The target is the 26S proteasome regulatory subunit Rpn7 N-terminal domain-containing protein from Fagales.

Target sequence: MIADAELNLYFIQIGDKEEAMEQLKVTESKTVAVGQKMDLVFHTLQLGFFYMDFDLISKSIDKAKSLFEEGGDWERKNRLKVYEGLYCMSTRNFKKAASLFLDSISTFTTYELFPYDTFIFYTVLTSIITLDRVSLKQKIFRVFELLVRVSI

Starting minibinder: MRRRRDSRRSRLLAEVAARLSRYFRRRGINGPFHPYVIRVILFNPDGISPETLERILDFLEAI

Every structure and outcome below is a model's prediction, and none was measured at the bench.

## Variant 1

The starting design served as the incumbent, the best design so far, and received two replacements: F to L at position 24 and R to F at position 55. Binder F24, in helix 1, had rested on target F121 and Y122, while R55, in helix 3, had touched target L136.

Predicted binding was much weaker, and the pair was dropped. No reliable pose emerged, so neither the lost aromatic ring nor the lost charge could be singled out.

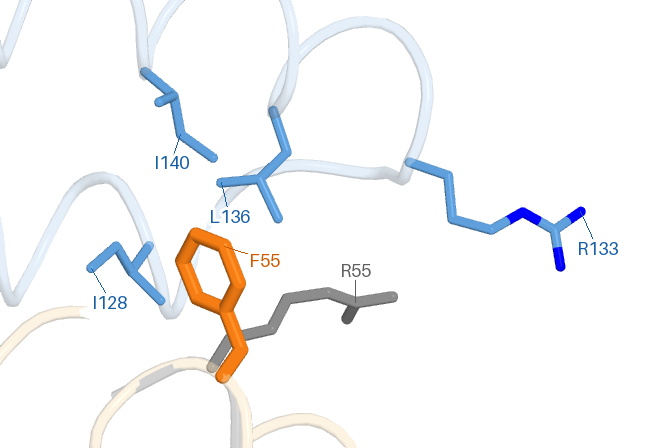
R to F at position 55, overlaid on the earlier pose near target I128, R133, L136 and I140, with the old side chain gray, the new one orange and target residues blue. Only one of the repeated predictions is pictured each time, with dashes for its possible hydrogen bonds; some don't hold up in repeat predictions, and the text doesn't count them.

## Variant 2

Next came Y to R at position 36, in helix 2, where the tyrosine had lain against target F49 and M52.

The replacement was predicted to be harmless but offered no gain, so the incumbent stayed. Arginine kept M52 and lost F49, suggesting that a ring was not essential here.

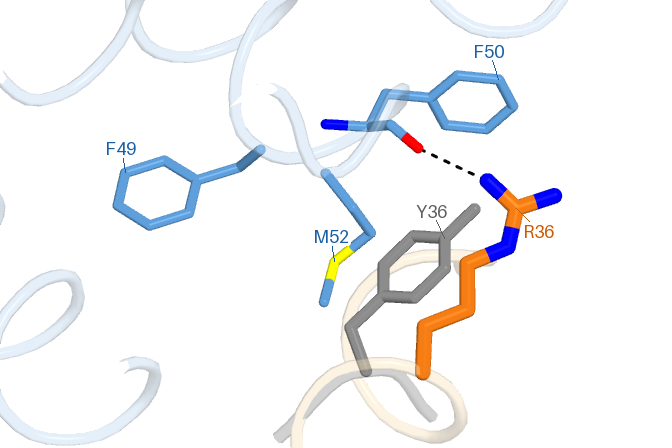
Y to R at position 36, with target F49, F50 and M52.

## Variant 3

Helix 3 received T to I at position 52 and F to M at position 59. Binder T52 had touched target I128 and I129, and F59 had sat among target F121, V124, I128 and L147.

This variant outperformed in silico and became the incumbent. I52 touched I129, while M59 kept the ring's partners and added F144. Binder I63 also reached target V148 and S151. Isoleucine plausibly suited the greasy surface better than threonine, and flexible methionine may have fitted where a rigid ring could not, but their contributions were not separated.

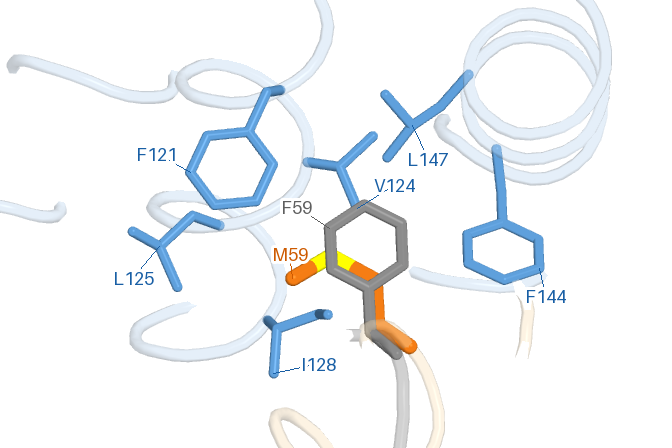
F to M at position 59, with target F121, V124, L125, I128, F144 and L147.

## Variant 4

The replacements were Y to H at position 36 and F to T at position 43, both in helix 2. In the incumbent, Y36 touched target M52 and F54, and F43 had no steady partner.

The predicted effect was positive, and both were carried forward. H36 kept those neighbors and hydrogen-bonded to the backbone of target S90, while T43 hydrogen-bonded to target R92. Either new bond, or both, could explain the gain.

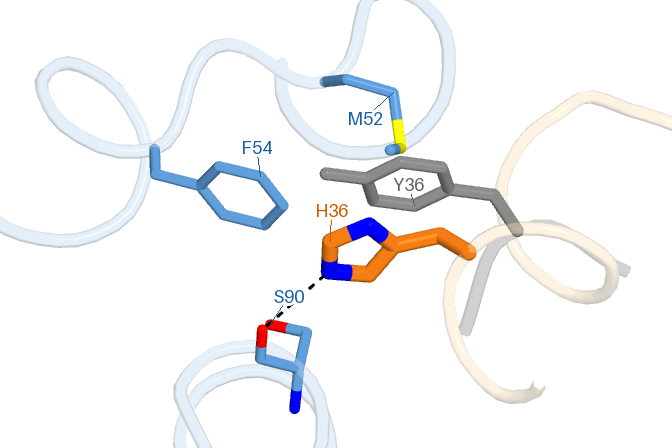
Y to H at position 36, with target M52, F54 and S90.

## Variant 5

This variant combined R to P at position 27 with L to K at position 60. Binder R27, in helix 1, had hydrogen-bonded to the backbone of target S151, and L60, in helix 3, had leaned on target F121.

Together they were predicted to be very harmful, and were discarded. The model could not place the binder reliably. Proline can disrupt a helix and lysine brings charge to a nonpolar contact, so either was a plausible cause.

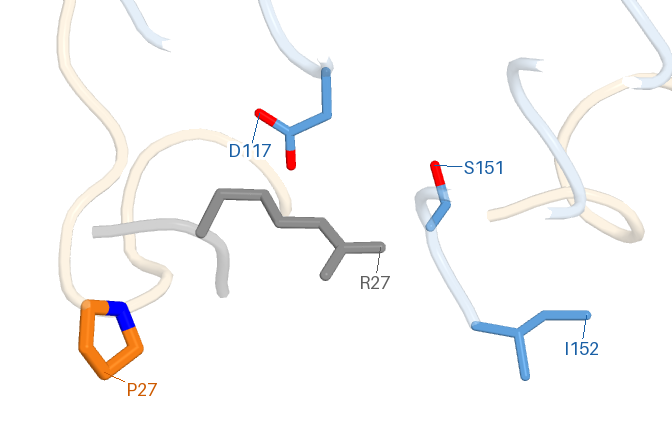
R to P at position 27, overlaid on the earlier pose near target D117, S151 and I152.

## Variant 6

Near the binder's C terminus came L to Y at position 60 and I to L at position 63. Both old residues had touched target F121, and I63 had also met L147, V148 and S151.

The variant underperformed badly in silico and was set aside. Y60 still touched F121, but L63 lost F121 and S151, and binder M59 lost F121 too. The altered shapes may have disturbed the close fit around that target ring.

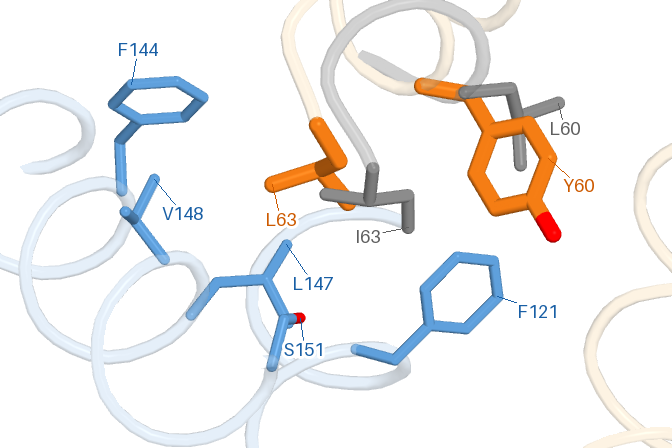
L to Y at position 60 and I to L at position 63, with target F121, F144, L147, V148 and S151.

## Variant 7

Helix 3 took I to F at position 56 and A to G at position 62. I56 had contacted target L125 and I129, and A62 had contacted target F144.

The predicted effect was strongly negative, leaving the incumbent in place. No dependable pose was found. A ring might have crowded position 56, or glycine might have loosened the helix.

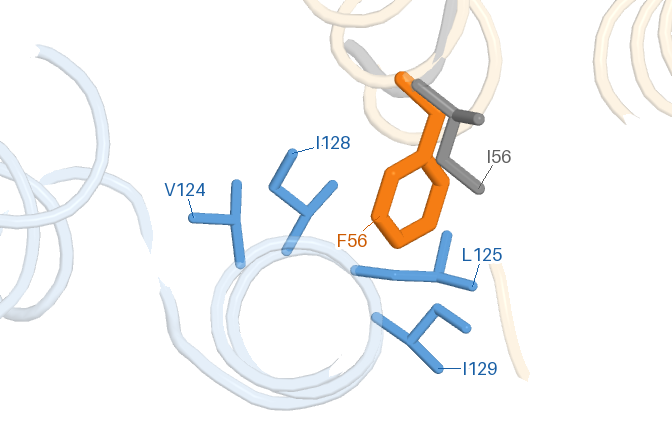
I to F at position 56, overlaid on the earlier pose near target V124, L125, I128 and I129.

## Variant 8

Here Y to H at position 23 accompanied A to R at position 62. Binder Y23, in helix 1, had rested on target F121, and A62 on target F144.

The pair was predicted to impair binding severely and was not kept. The binder's placement became uncertain. Both replacements put more polar side chains beside target phenylalanines, a possible reason for the loss.

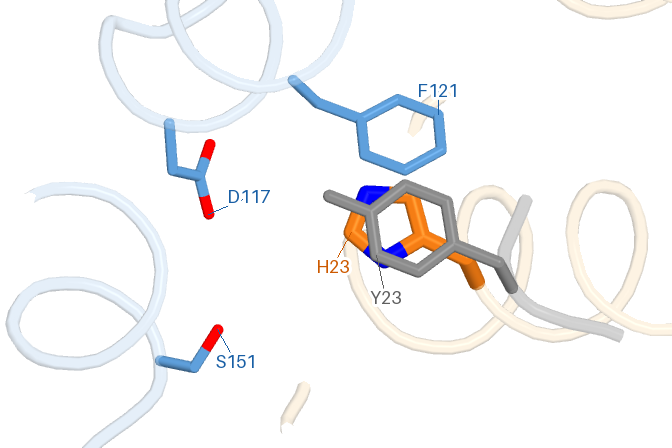
Y to H at position 23, with target D117, F121 and S151.

## Variant 9

The only replacement was V to L at position 37, in helix 2, where valine had touched target Y122.

Predicted binding was stronger, making this the new incumbent. L37 kept Y122 and reached target M89, and binder I48 gained target I129, although a few contacts elsewhere disappeared. The longer side chain probably filled the space between M89 and Y122 better. Leucine also favors helices more than valine does.

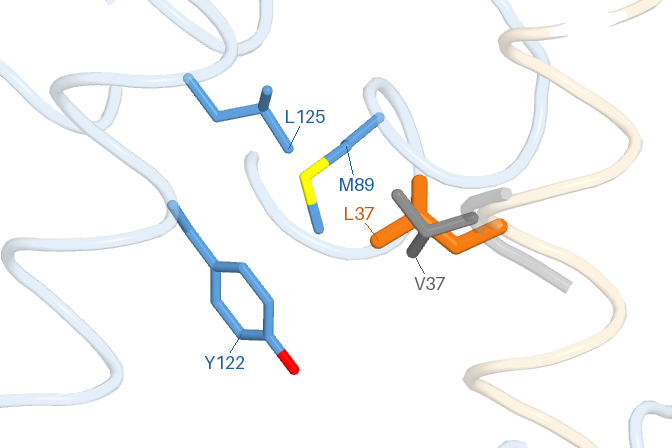
V to L at position 37, with target M89, Y122 and L125.

## Variant 10

The replacements were I to L at position 56 and L to V at position 60. Binder I56 had touched target L125, and L60 had touched target F121.

Predicted binding fell sharply, and neither was retained. L56 shifted to I128 and I129, while V60 had no steady contact. Valine was probably too short to reach F121, though it was not tested alone.

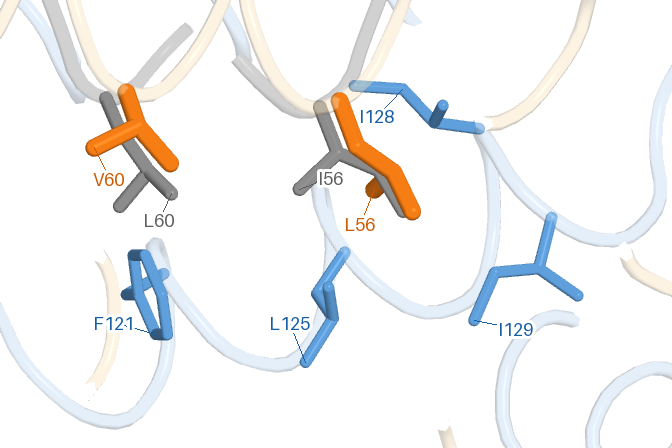
I to L at position 56 and L to V at position 60, with target F121, L125, I128 and I129.

## Variant 11

F to L at position 33 was paired with M to Y at position 59. Binder F33, in helix 2, had spanned target F49, M52, L86, M89 and Y122. M59 had contacted target F121, V124, I128, F144 and L147.

This combination underperformed heavily in silico and was rejected. L33 retained only F49 and L86, and Y59 lost F144 and L147. Packing thinned at both sites, so either could have been responsible.

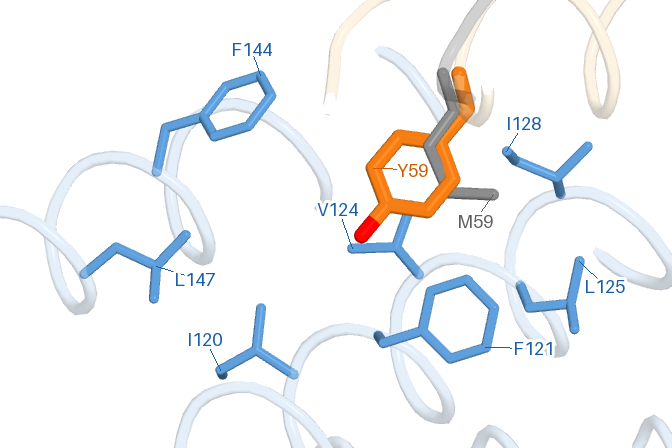
M to Y at position 59, with target I120, F121, V124, L125, I128, F144 and L147.

## Variant 12

M to Y at position 59 was then made alone, replacing the methionine in the pocket running from target F121 to L147.

It was predicted to be very harmful by itself, so M59 stayed. Tyrosine again missed F144 and L147, and binder I63 lost target V148. A rigid ring tipped with a hydroxyl seemed a poor match for this nonpolar pocket.

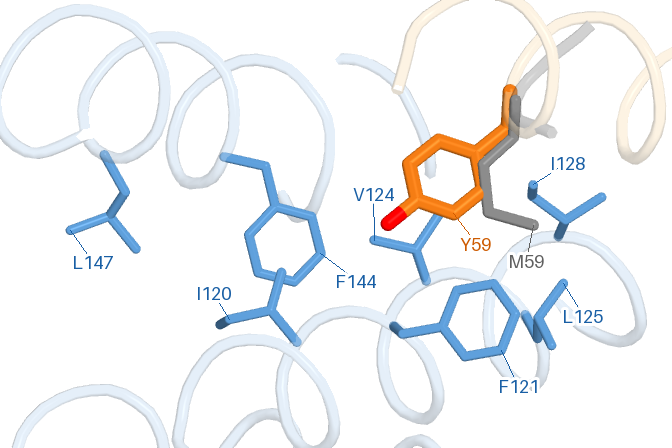
M to Y at position 59 on its own, with target I120, F121, V124, L125, I128, F144 and L147.

## Variant 13

This variant joined I to L at position 56 with M to Y at position 59. I56 had touched target L125, beside the pocket holding M59.

The predicted effect was negative, though milder than with Y59 alone, and the incumbent stood. L56 moved to I128 and I129, Y59 missed F144 and L147, and binder I63 lost L147, V148 and S151. These contacts did not explain the smaller penalty.

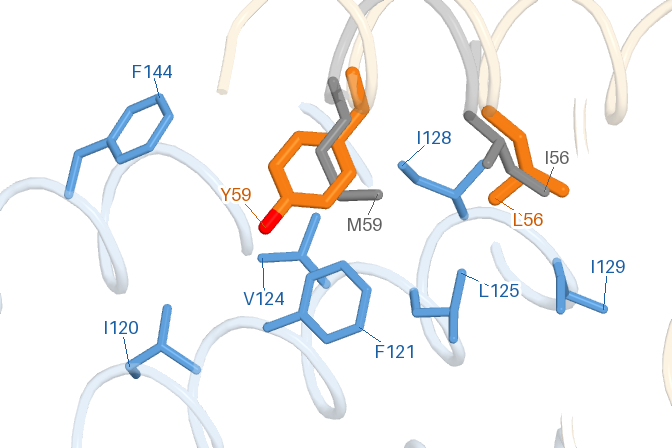
I to L at position 56 and M to Y at position 59, with target F121, V124, L125, I128, I129 and F144.

## Variant 14

The replacements were V to A at position 40 and E to D at position 51. Binder V40, in helix 2, had touched target R92 and F94 and formed a backbone hydrogen bond with R92. E51, in helix 3, had no steady partner.

Predicted binding was essentially unchanged, and the incumbent was kept. A40 lost the packing but preserved the hydrogen bond, and D51 also lacked a steady partner. The valine side chain apparently contributed little.

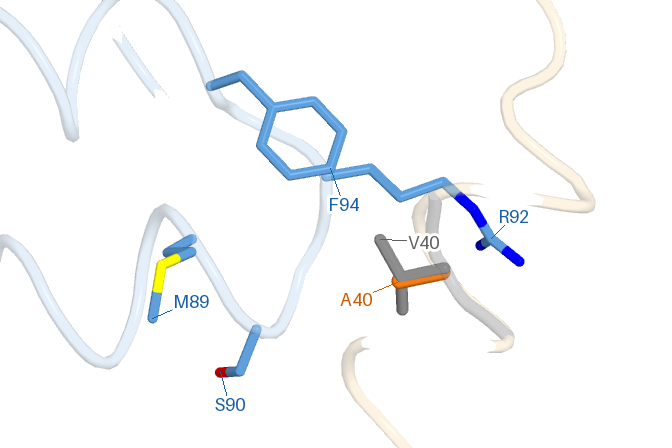
V to A at position 40, with target M89, S90, R92 and F94.

## Variant 15

Adjacent residues received R to K at position 55 and I to M at position 56. Binder R55 had lain against target I128, and I56 against target L125.

The pair was predicted to impair binding greatly and was dropped. The binder adopted a different pose, with K55 hydrogen-bonded to the backbone of I129 and M56 touching I128 and I129. The new bond presumably could not make up for the displaced interface.

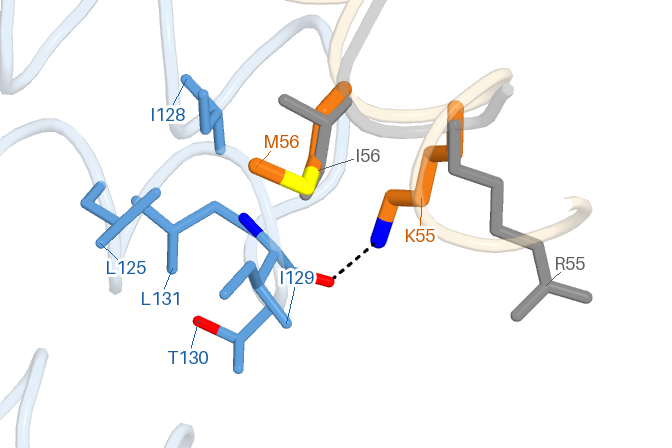
R to K at position 55 and I to M at position 56, with the old binder overlaid on the new pose near target L125, I128, I129, T130 and L131.

## Variant 16

L to F at position 37 came with R to K at position 55. Binder L37 had contacted target M89 and Y122, and R55 had contacted target I128.

The incumbent remained, because predicted binding was far weaker. F37 added L125, but K55 only grazed I128 and binder F33 lost target M52. The ring may have been too bulky, or lysine may have covered I128 less well than arginine.

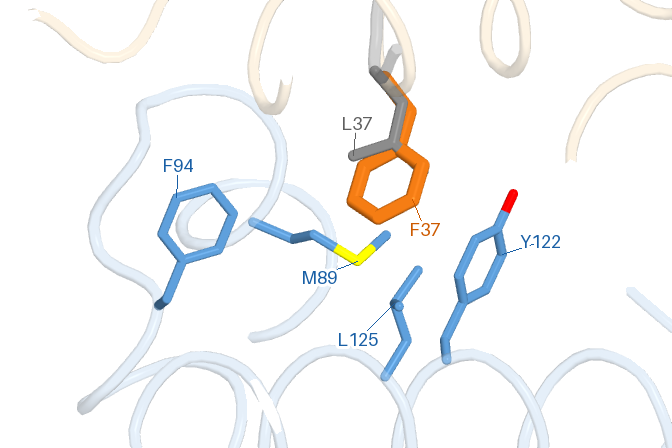
L to F at position 37, with target M89, F94, Y122 and L125.

## Variant 17

Helix 2 received F to L at position 33 and T to S at position 43. F33 had covered target F49, M52, L86, M89 and Y122, while T43 had hydrogen-bonded to target R92.

The variant underperformed in silico and was not adopted. S43 kept the hydrogen bond, whereas L33 lost M89 and Y122. That made the smaller side chain at position 33 the likelier cause.

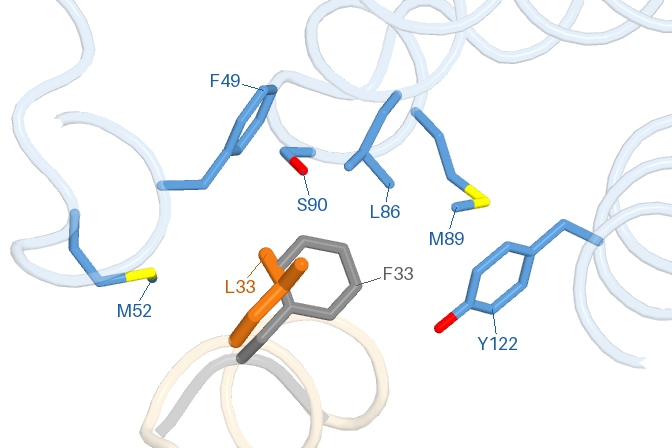
F to L at position 33, with target F49, M52, L86, M89, S90 and Y122.

## Variant 18

Y to V at position 23 was combined with N to D at position 30. Binder Y23 had rested on target F121, while N30, in a loop, had no steady partner.

The predicted effect was strongly negative, and both were discarded. Neither new residue held a contact. Losing the large ring beside F121 probably mattered, although the added charge could also have contributed.

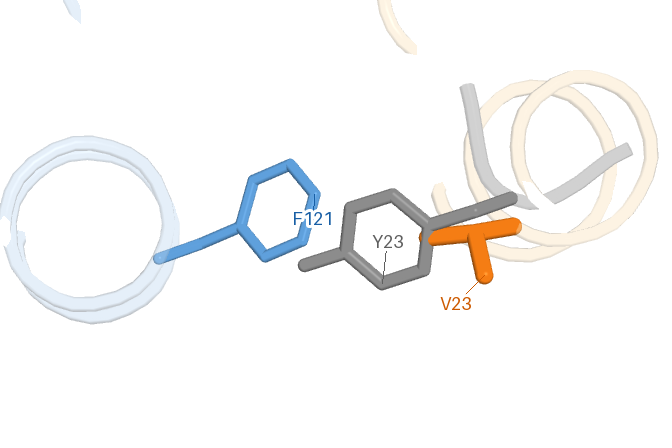
Y to V at position 23, with target F121.

## Variant 19

The replacements were T to R at position 43 and M to K at position 59. Binder T43 had hydrogen-bonded to target R92, and M59 had occupied the pocket lined by target F121, V124, I128, F144 and L147.

Predicted binding was much weaker, so the incumbent was unchanged. No trustworthy pose resulted. Arginine might have been repelled by R92, and burying lysine among nonpolar residues would be costly.

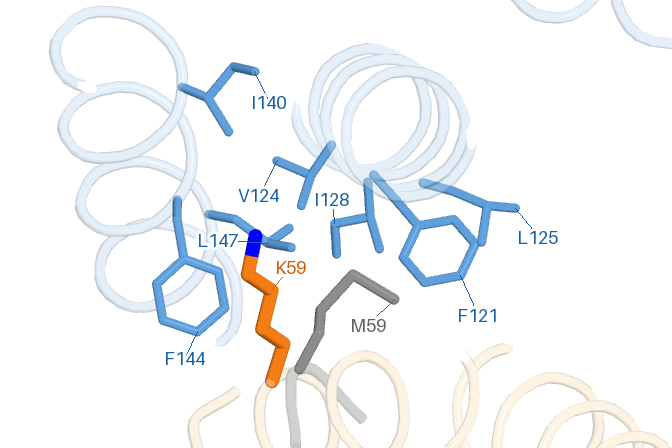
M to K at position 59, overlaid on the earlier pose near target F121, V124, L125, I128, I140, F144 and L147.

## What the predictions favor

The best design was variant 9, which carried H36, L37, T43, I52 and M59. It had a confidently modelled interface and far outperformed the starting design in silico.

Final sequence: MRRRRDSRRSRLLAEVAARLSRYFRRRGINGPFHPHLIRVILTNPDGISPEILERILDMLEAI

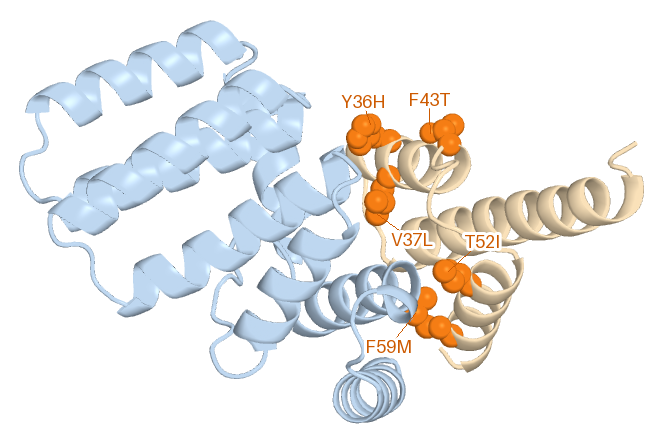
The final complex, with the target pale blue, the binder pale orange and the side chains that differ from the start as orange spheres.

The predictions favored close hydrophobic packing around target F121, supplied by binder L20, Y23, F24, M59, L60 and I63. Position 59 did best with a flexible, nonpolar side chain reaching target F144 and L147. Beside it, binder I52, R55 and I56 covered target L125, I128 and I129.

On helix 2, the predictions favored a broad aromatic side chain at position 33 and leucine at position 37, both meeting target M89 and Y122. Hydrogen-bonding residues suited the neighboring sites, with binder H36 at the backbone of target S90 and T43 at target R92. Positions 40 and 51 appeared tolerant of the modest replacements tried.

The clearest thing to avoid was tyrosine at position 59. The predictions also disfavored smaller residues at positions 23, 24 and 33, added bulk at 37, charge at 59, proline at 27, and the replacements tried at 55, 56, 60, 62 and 63. Those warnings are less certain, because each came from paired replacements.